# An antibody Fv against a MarR family regulator

The target is a MarR family winged helix-turn-helix transcriptional regulator from Bacillus thuringiensis.

Target sequence: MDRSGYLLLKLLAAEGPLSIRVIAEIFHLNMSTVSRQVRTLESGGLVNRKSEEFDARVRIISMTDDGKNKLESSRKYRWESYMEVLVDWSENEKNIFESLLTRLNRAIEKRRKLQ

Starting Fv, numbered sequentially along each chain: VH: QVQLVQSGAEVKKPGSSVKVSCKASGYKITLYDIHWVRQAPGQGLEWIGYIDPEDGETEYNQKFKDKATITADESTNTAYMELSSLRSEDTAVYYCARLAKGLAYWGQGTLVTVSS VL: DIQMTQSPSTLSASVGDRVTITCSASSSVDYLHWYQQKPGKAPKLLIYTASKLQSGVPARFSGSGSGTEFTLTISSLQPDDFATYYCHQSDNTPLTFGQGTKVEVK

Modelled complex:
Amino acid sequence: MDRSGYLLLKLLAAEGPLSIRVIAEIFHLNMSTVSRQVRTLESGGLVNRKSEEFDARVRIISMTDDGKNKLESSRKYRWESYMEVLVDWSENEKNIFESLLTRLNRAIEKRRKLQ
Amino acid sequence: QVQLVQSGAEVKKPGSSVKVSCKASGYKITLYDIHWVRQAPGQGLEWIGYIDPEDGETEYNQKFKDKATITADESTNTAYMELSSLRSEDTAVYYCARLAKGLAYWGQGTLVTVSS
Amino acid sequence: DIQMTQSPSTLSASVGDRVTITCSASSSVDYLHWYQQKPGKAPKLLIYTASKLQSGVPARFSGSGSGTEFTLTISSLQPDDFATYYCHQSDNTPLTFGQGTKVEVK
Repeated sequence: MDRSGYLLLKLLAAEGPLSIRVIAEIFHLNMSTVSRQVRTLESGGLVNRKSEEFDARVRIISMTDDGKNKLESSRKYRWESYMEVLVDWSENEKNIFESLLTRLNRAIEKRRKLQ
Repeated sequence: QVQLVQSGAEVKKPGSSVKVSCKASGYKITLYDIHWVRQAPGQGLEWIGYIDPEDGETEYNQKFKDKATITADESTNTAYMELSSLRSEDTAVYYCARLAKGLAYWGQGTLVTVSS
Repeated sequence: DIQMTQSPSTLSASVGDRVTITCSASSSVDYLHWYQQKPGKAPKLLIYTASKLQSGVPARFSGSGSGTEFTLTISSLQPDDFATYYCHQSDNTPLTFGQGTKVEVK
């Protein structure tokens, strides 16, 4: 899953179902660009167009269970998101950060399993 | 239950045109794109293009840009593909299909035979 | 355009065999699907997004791979599985299919 797909799923996880127009406004992209991104994700079953809570005339984009699972397991895209923030850091600093972040995530996961 | 039902087989002369229909049932056609795929006799599958029936947006494989015209009619829940200036190499089975989680729903196919 | 190449083109097998079909993409794809087609019938989706089993498809079918190399596996071939199989990418238009793999009786 590429960067644009990851960001779109992350948005839907945070905000719930959204129209293409609203997604385009949030990302500052034209609707045609967002429509292509949605179409690609839908072809993979990560999002779908829903009318469950809306009039059938309004198309709302929502994340599927497959999309949620893909988002949660996408450690590479989470790391790349951090690397964009850390662009001015040395390779050594980035490596140390990755190691410490891995330790933190393992500790959080262990705590979650003990609940 | 989602179903795509296509119009029947056609026999056409070179130079004519044909319009194949794809009627959706079990859902509103405006919710998902409709794709068209062809299969020449003994050959593999080849993507022609799609339409978003909500707003009429289309995209075509460059190979078929001047051959195929894809349309949709929300009021009849039906998509169409018209093939123009038919030649013998346009002889094929033409499928419509709905793209979501792959091409999960296919029409039964429409054989178009072009012969003199 | 992303080119999809399947191997082998034809495969002879017996009921009970483990069958493996490969699909190679000319550039990395995320959304790779597998279809089964029998003569005179429309293709039937088996696997979507490399490894997800479509509803109603027997568990003997599985998909794997990522990037440019993908595999469809039938763990124990059944009489109903003699057919032609296609891979398909939906990452970028034009959407493209592999040339097909015919699985036929030995």

Every structure and change in binding here is computed, not measured.

## The CDR loops along the target's Arg39 to Gly44 helix

Q: In CDR-L1, light-chain Tyr31 rests against target Thr40, Gly44 and Leu46. Is mutating tyrosine 31 to tryptophan predicted to be deleterious to binding?

A: Yes, severely. The model finds no reliable pose, perhaps because the double ring is too bulky here. The starting design remains the reference, the best so far.

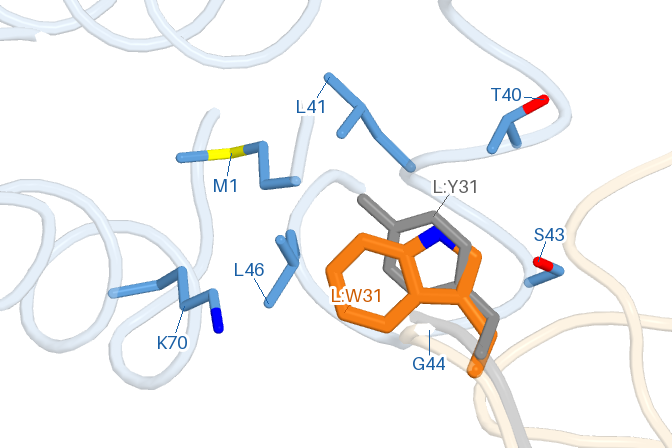
Light-chain tyrosine 31 (gray) to tryptophan (orange), with target residues (blue) including Thr40, Gly44 and Leu46. The close-ups each come from a single predicted structure, whose polar contacts are dashed; the text goes by what most predictions agree on, which may be fewer bonds.

Q: Heavy-chain Asp33 in CDR-H1 forms salt bridges with target Arg39 and Arg49, while Glu57 in CDR-H2 grazes Arg39. Could you check whether aspartate 33 to tyrosine, with glutamate 57 to serine, gives a stronger predicted partner?

A: No, a far weaker one, with no dependable pose. Removing two negative charges near the arginines is a plausible cause, though this step cannot separate the mutations. Neither is kept.

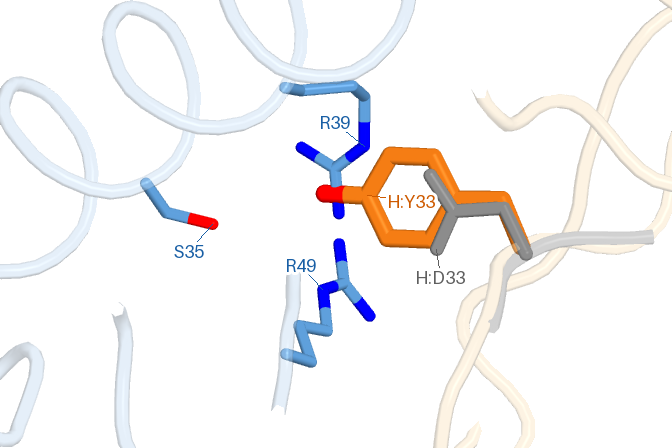
Heavy-chain aspartate 33 to tyrosine, overlaid on the reference pose near target Arg39 and Arg49.

Q: In CDR-H3, heavy-chain Ala100 touches target Glu42, and Lys101 lies against Gly45 while bonding to Glu42 backbone to backbone. Suppose someone swaps alanine 100 to histidine and lysine 101 to serine. Is that a predicted upgrade?

A: Yes, and the pair becomes the reference. His100 packs against target Glu42 and Gly45 and hydrogen-bonds to Asn48 and the Val47 backbone. Ser101 makes backbone bonds with both Glu42 and Ser43. Reaching the target's strand probably helps, despite heavy-chain Tyr32 losing its packing on Glu42, but the credit belongs to the pair.

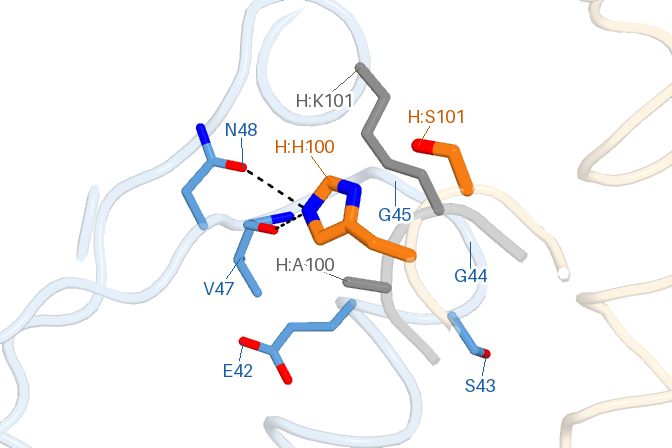
Heavy-chain alanine 100 to histidine and lysine 101 to serine, with target Glu42, Ser43, Gly45, Val47 and Asn48.

Q: Light-chain Ser90 in CDR-L3 hydrogen-bonds to target Ser43 through both backbone and side chain. Is serine 90 to asparagine expected to harm binding?

A: Yes, greatly, and it is discarded. No convincing pose emerges. Asparagine can also hydrogen-bond, but its larger amide may not fit where the short hydroxyl does.

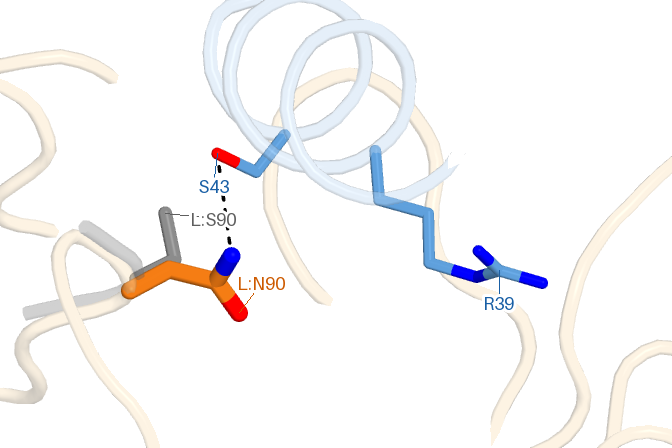
Light-chain serine 90 to asparagine, beside target Arg39 and Ser43.

Q: Light-chain Tyr31 still covers target Thr40, Gly44 and Leu46. Does tyrosine 31 to glutamine give the target a stronger modelled partner than the reference?

A: No, a much weaker one, so tyrosine stays. The pose becomes uncertain. A flexible polar chain probably replaces a flat ring poorly, and the tryptophan result suggests that shape matters as well.

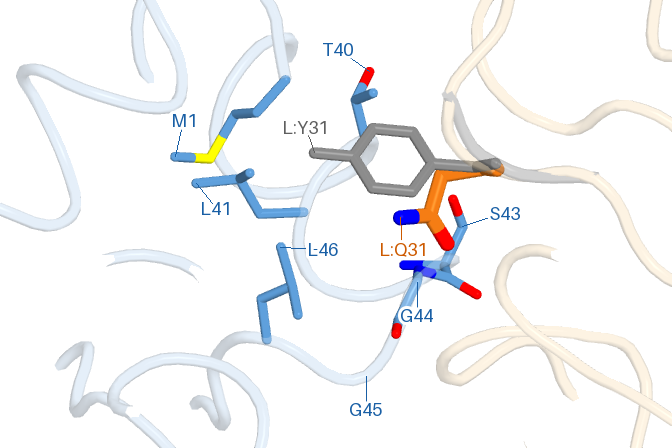
Light-chain tyrosine 31 to glutamine, overlaid on the reference pose near target Thr40, Gly44 and Leu46.

## CDR-H3 and CDR-L2

Q: Heavy-chain His100 spans target Glu42, Gly45, Val47 and Asn48. Would swapping histidine 100 to serine be an upgrade for computed binding?

A: No, a steep downgrade that leaves no trustworthy pose. Serine is presumably too short to supply the ring's packing or reach the strand. Histidine stays, and this step shows that the reference depends on it.

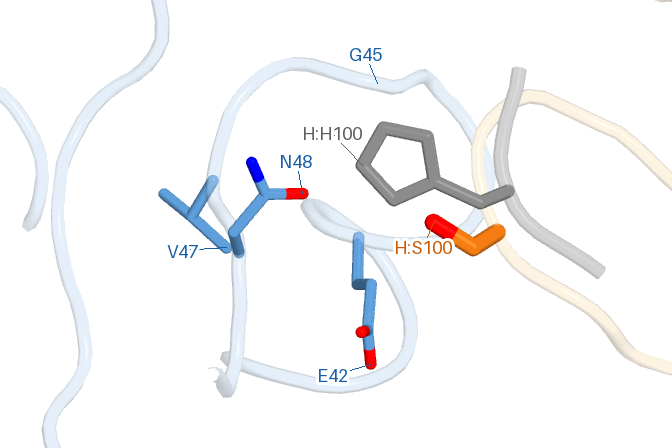
Heavy-chain histidine 100 to serine, with target Glu42, Gly45, Val47 and Asn48.

Q: Heavy-chain Leu99 packs against target Ser43, and light-chain Lys52 in CDR-L2 against target Asp66. Is leucine 99 to threonine, together with lysine 52 to asparagine, predicted to be deleterious?

A: Yes, and both are dropped. Thr99 only brushes Glu42, and Asn52 scarcely reaches Asp66. Heavy-chain Ser101 and light-chain Ser90 each lose a backbone bond to target Ser43, and heavy-chain Glu57 loses a salt bridge to Arg39. The shorter side chains seem to loosen the fit, though either could be responsible.

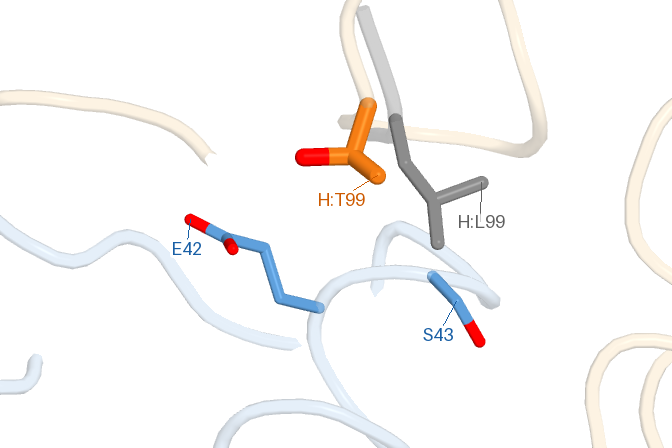
Heavy-chain leucine 99 to threonine, beside target Glu42 and Ser43.

## The target's arginines and the light-chain loops

Q: Heavy-chain Asp52 in CDR-H2 forms salt bridges with target Arg39, Arg49 and Arg59, while light-chain Tyr31 covers Thr40, Gly44 and Leu46. Could you check whether aspartate 52 to glutamate, with tyrosine 31 to asparagine, makes a stronger predicted partner?

A: No, a weaker one, and the reference holds. Glu52 keeps all three bridges and adds packing on Arg49 and Arg59. Asn31 hydrogen-bonds to Ser43 and the Thr40 backbone but gives up the ring's packing. That loss is the likelier cause, given the glutamine result, although Glu52 is not tested alone.

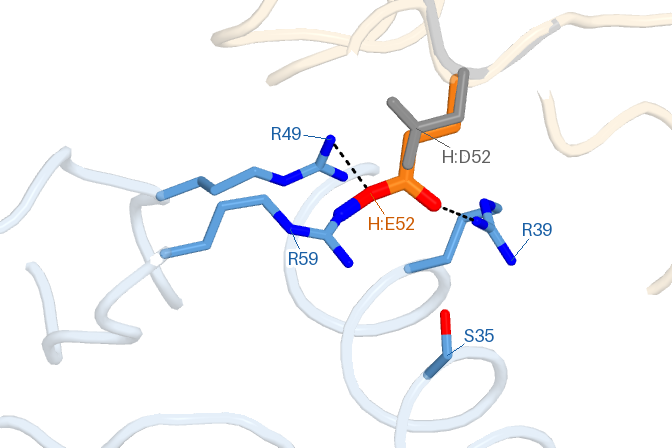
Heavy-chain aspartate 52 to glutamate, among target Arg39, Arg49 and Arg59.

Q: Heavy-chain Asp33 pairs with target Arg39 and Arg49 but now also sits near the like charge of Glu42. Suppose someone swaps only aspartate 33 to tyrosine. Is that a predicted upgrade?

A: No, a major downgrade, and it is set aside. This mutation alone is enough to leave the pose unresolved. The salt bridges probably outweigh any repulsion from Glu42, and the ring may also crowd the site.

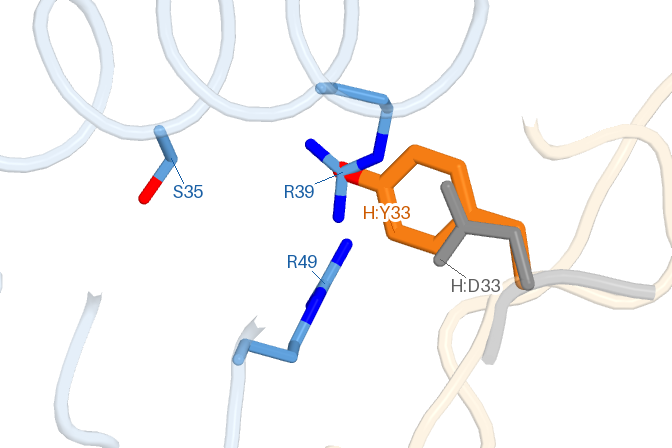
Heavy-chain aspartate 33 to tyrosine, superimposed on the reference pose beside target Ser35, Arg39 and Arg49.

Q: Light-chain Asp30 in CDR-L1 touches target Met1 and hydrogen-bonds to the backbones of Met1 and Asp2, close to Asp2's negative charge. Light-chain Asp91 in CDR-L3 grazes target Thr40. Is aspartate 30 to serine, with aspartate 91 to threonine, deleterious in the model?

A: Yes, strongly, so both aspartates stay. No reliable pose remains. Losing the hold on the target's N-terminus could explain this, but the change at 91 may also contribute.

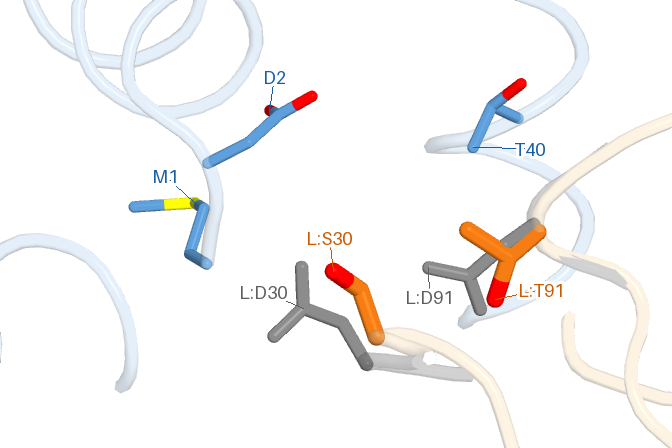
Light-chain aspartate 30 to serine and aspartate 91 to threonine, overlaid on the reference pose near target Met1, Asp2 and Thr40.

Q: Light-chain Lys52 meets target Asp66, and light-chain Ser90 bonds to target Ser43. Is lysine 52 to histidine, plus serine 90 to glutamine, expected to give the target a stronger partner?

A: No, a far weaker one, with no settled pose, and neither is kept. As with asparagine, a larger amide at 90 probably crowds Ser43. Histidine's share of the loss is unknown.

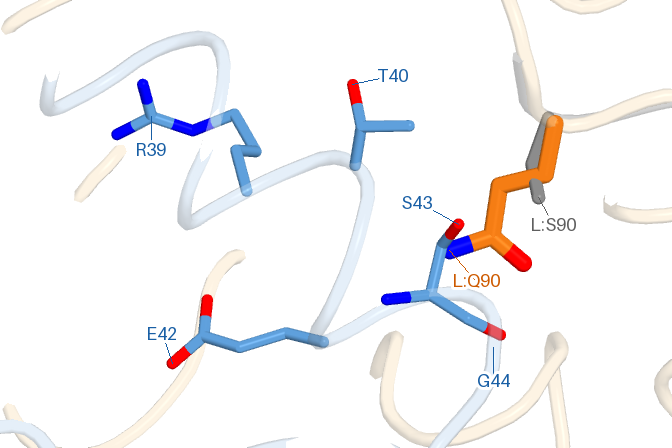
Light-chain serine 90 to glutamine, overlaid on the reference pose near target Arg39, Thr40 and Ser43.

## CDR-H1 and the other loops around the helix

Q: Heavy-chain Leu31 in CDR-H1 makes only glancing contact with target Arg49. Suppose someone swaps leucine 31 to glutamate. Does predicted binding get an upgrade?

A: Yes, and this becomes the reference. Glu31 still only skims Arg49, while heavy-chain Glu54 gains packing against target Ala56. The contacts do not clearly explain the gain, though extra negative charge may suit this arginine-rich surface.

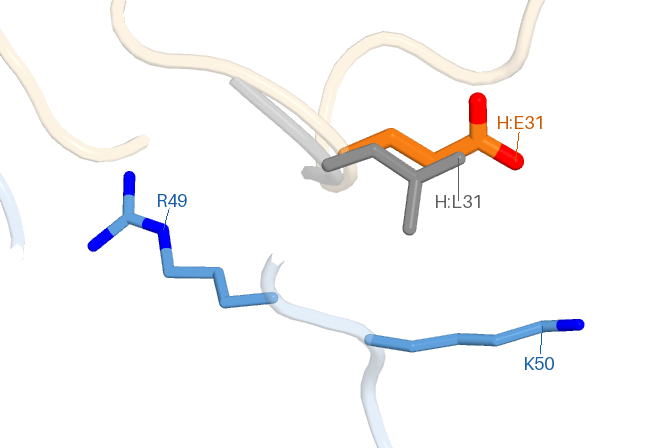
Heavy-chain leucine 31 to glutamate, near target Arg49 and Lys50.

Q: Heavy-chain Asp33 bridges target Arg39 and Arg49, and light-chain His33 in CDR-L1 lightly touches target Ser43. Is aspartate 33 to tryptophan, with histidine 33 to glycine, predicted to hurt binding?

A: Yes, badly, and both are rejected. The model cannot place the Fv with confidence. This echoes the tyrosine results, with a bulky neutral ring replacing a small acid, although the light-chain glycine may add to the damage.

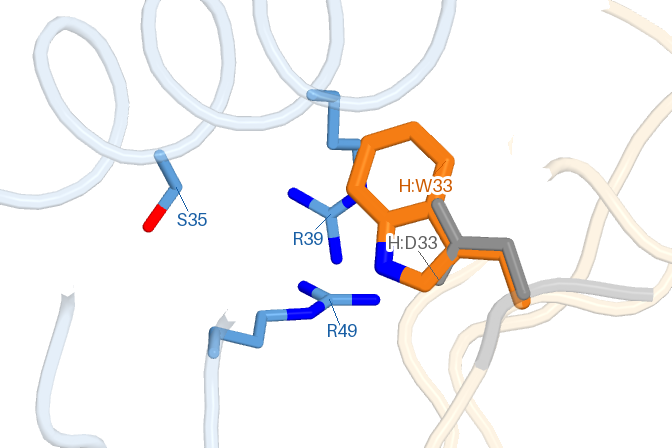
Heavy-chain aspartate 33 to tryptophan, overlaid on the reference pose near target Arg39 and Arg49.

Q: Heavy-chain Ser101 bonds to target Glu42 and Ser43, backbone to backbone. Could you check whether serine 101 to arginine gives a stronger computed partner?

A: No, a much weaker one, so serine stays. Arg101 keeps both bonds and packs against target Gly45, but heavy-chain His100 loses its Gly45 contact and its bond to Val47. Heavy-chain Tyr50 also loses a hydrogen bond to target Arg39. The long side chain appears to displace its neighbor. Lysine at 101 touched Gly45 too, so serine may help by leaving room for histidine.

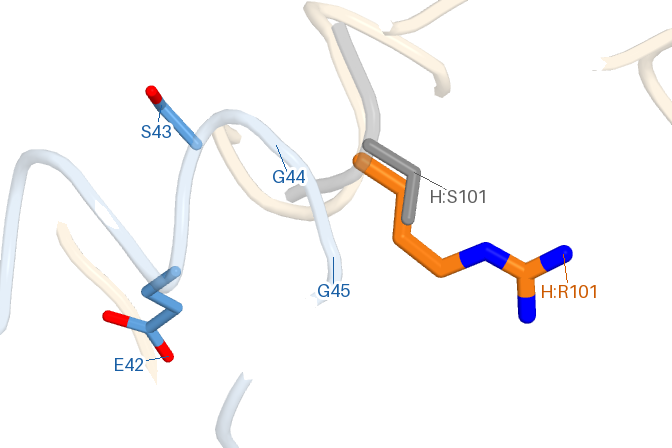
Heavy-chain serine 101 to arginine, beside target Glu42, Ser43, Gly44 and Gly45.

Q: Heavy-chain Glu57 grazes target Arg39, and light-chain Tyr31 lies on target Thr40, Gly44 and Leu46. Would swapping glutamate 57 to valine and tyrosine 31 to phenylalanine be a predicted upgrade?

A: Yes, and both are carried forward. Val57 makes no lasting target contact, while Phe31 keeps the ring's contacts and adds Leu41. A similar ring without the hydroxyl may settle better on this largely nonpolar patch, but neither mutation is tested alone.

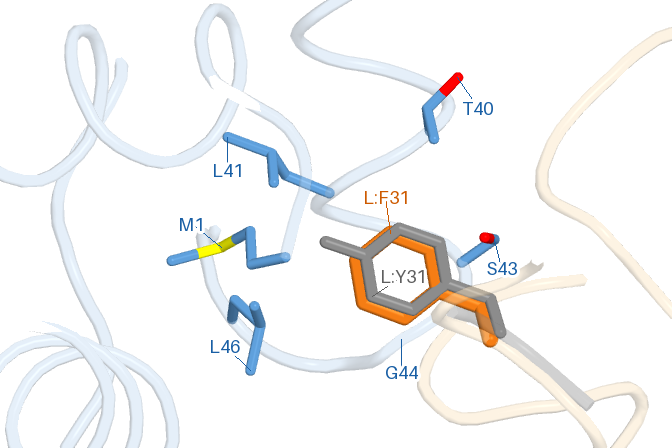
Light-chain tyrosine 31 to phenylalanine, with target Thr40, Leu41, Gly44 and Leu46.

## What this target wants from a binder

The best design carries heavy-chain Glu31, Val57, His100 and Ser101 and light-chain Phe31. It has a confidently modelled interface and is predicted to bind far better than the start.

Final sequence: VH: QVQLVQSGAEVKKPGSSVKVSCKASGYKITEYDIHWVRQAPGQGLEWIGYIDPEDGVTEYNQKFKDKATITADESTNTAYMELSSLRSEDTAVYYCARLHSGLAYWGQGTLVTVSS VL: DIQMTQSPSTLSASVGDRVTITCSASSSVDFLHWYQQKPGKAPKLLIYTASKLQSGVPARFSGSGSGTEFTLTISSLQPDDFATYYCHQSDNTPLTFGQGTKVEVK

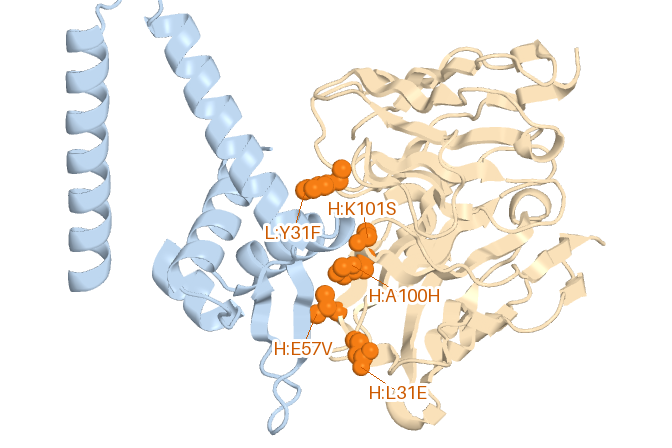
The final complex, with the target pale blue, the binder pale orange and side chains that differ from the start as orange spheres.

Against target Arg39, Arg49 and Arg59, the predictions favor acids: aspartates at heavy-chain 33 and 52, with glutamate nearby at 31. Around target Glu42 to Asn48, they favor histidine at heavy-chain 100 beside a small serine at 101. Heavy-chain Leu99 and light-chain Ser90 flank target Ser43, and the patch at Thr40, Leu41, Gly44 and Leu46 suits a single aromatic ring at light-chain 31. Light-chain Asp30 and Lys52 hold the target's N-terminus and Asp66, though the evidence for them, as for heavy-chain Asp52 and Leu99, comes only from paired mutations.

The predictions disfavor aromatic rings at heavy-chain 33, serine at heavy-chain 100, arginine at heavy-chain 101, amides at light-chain 90, and tryptophan or amides at light-chain 31.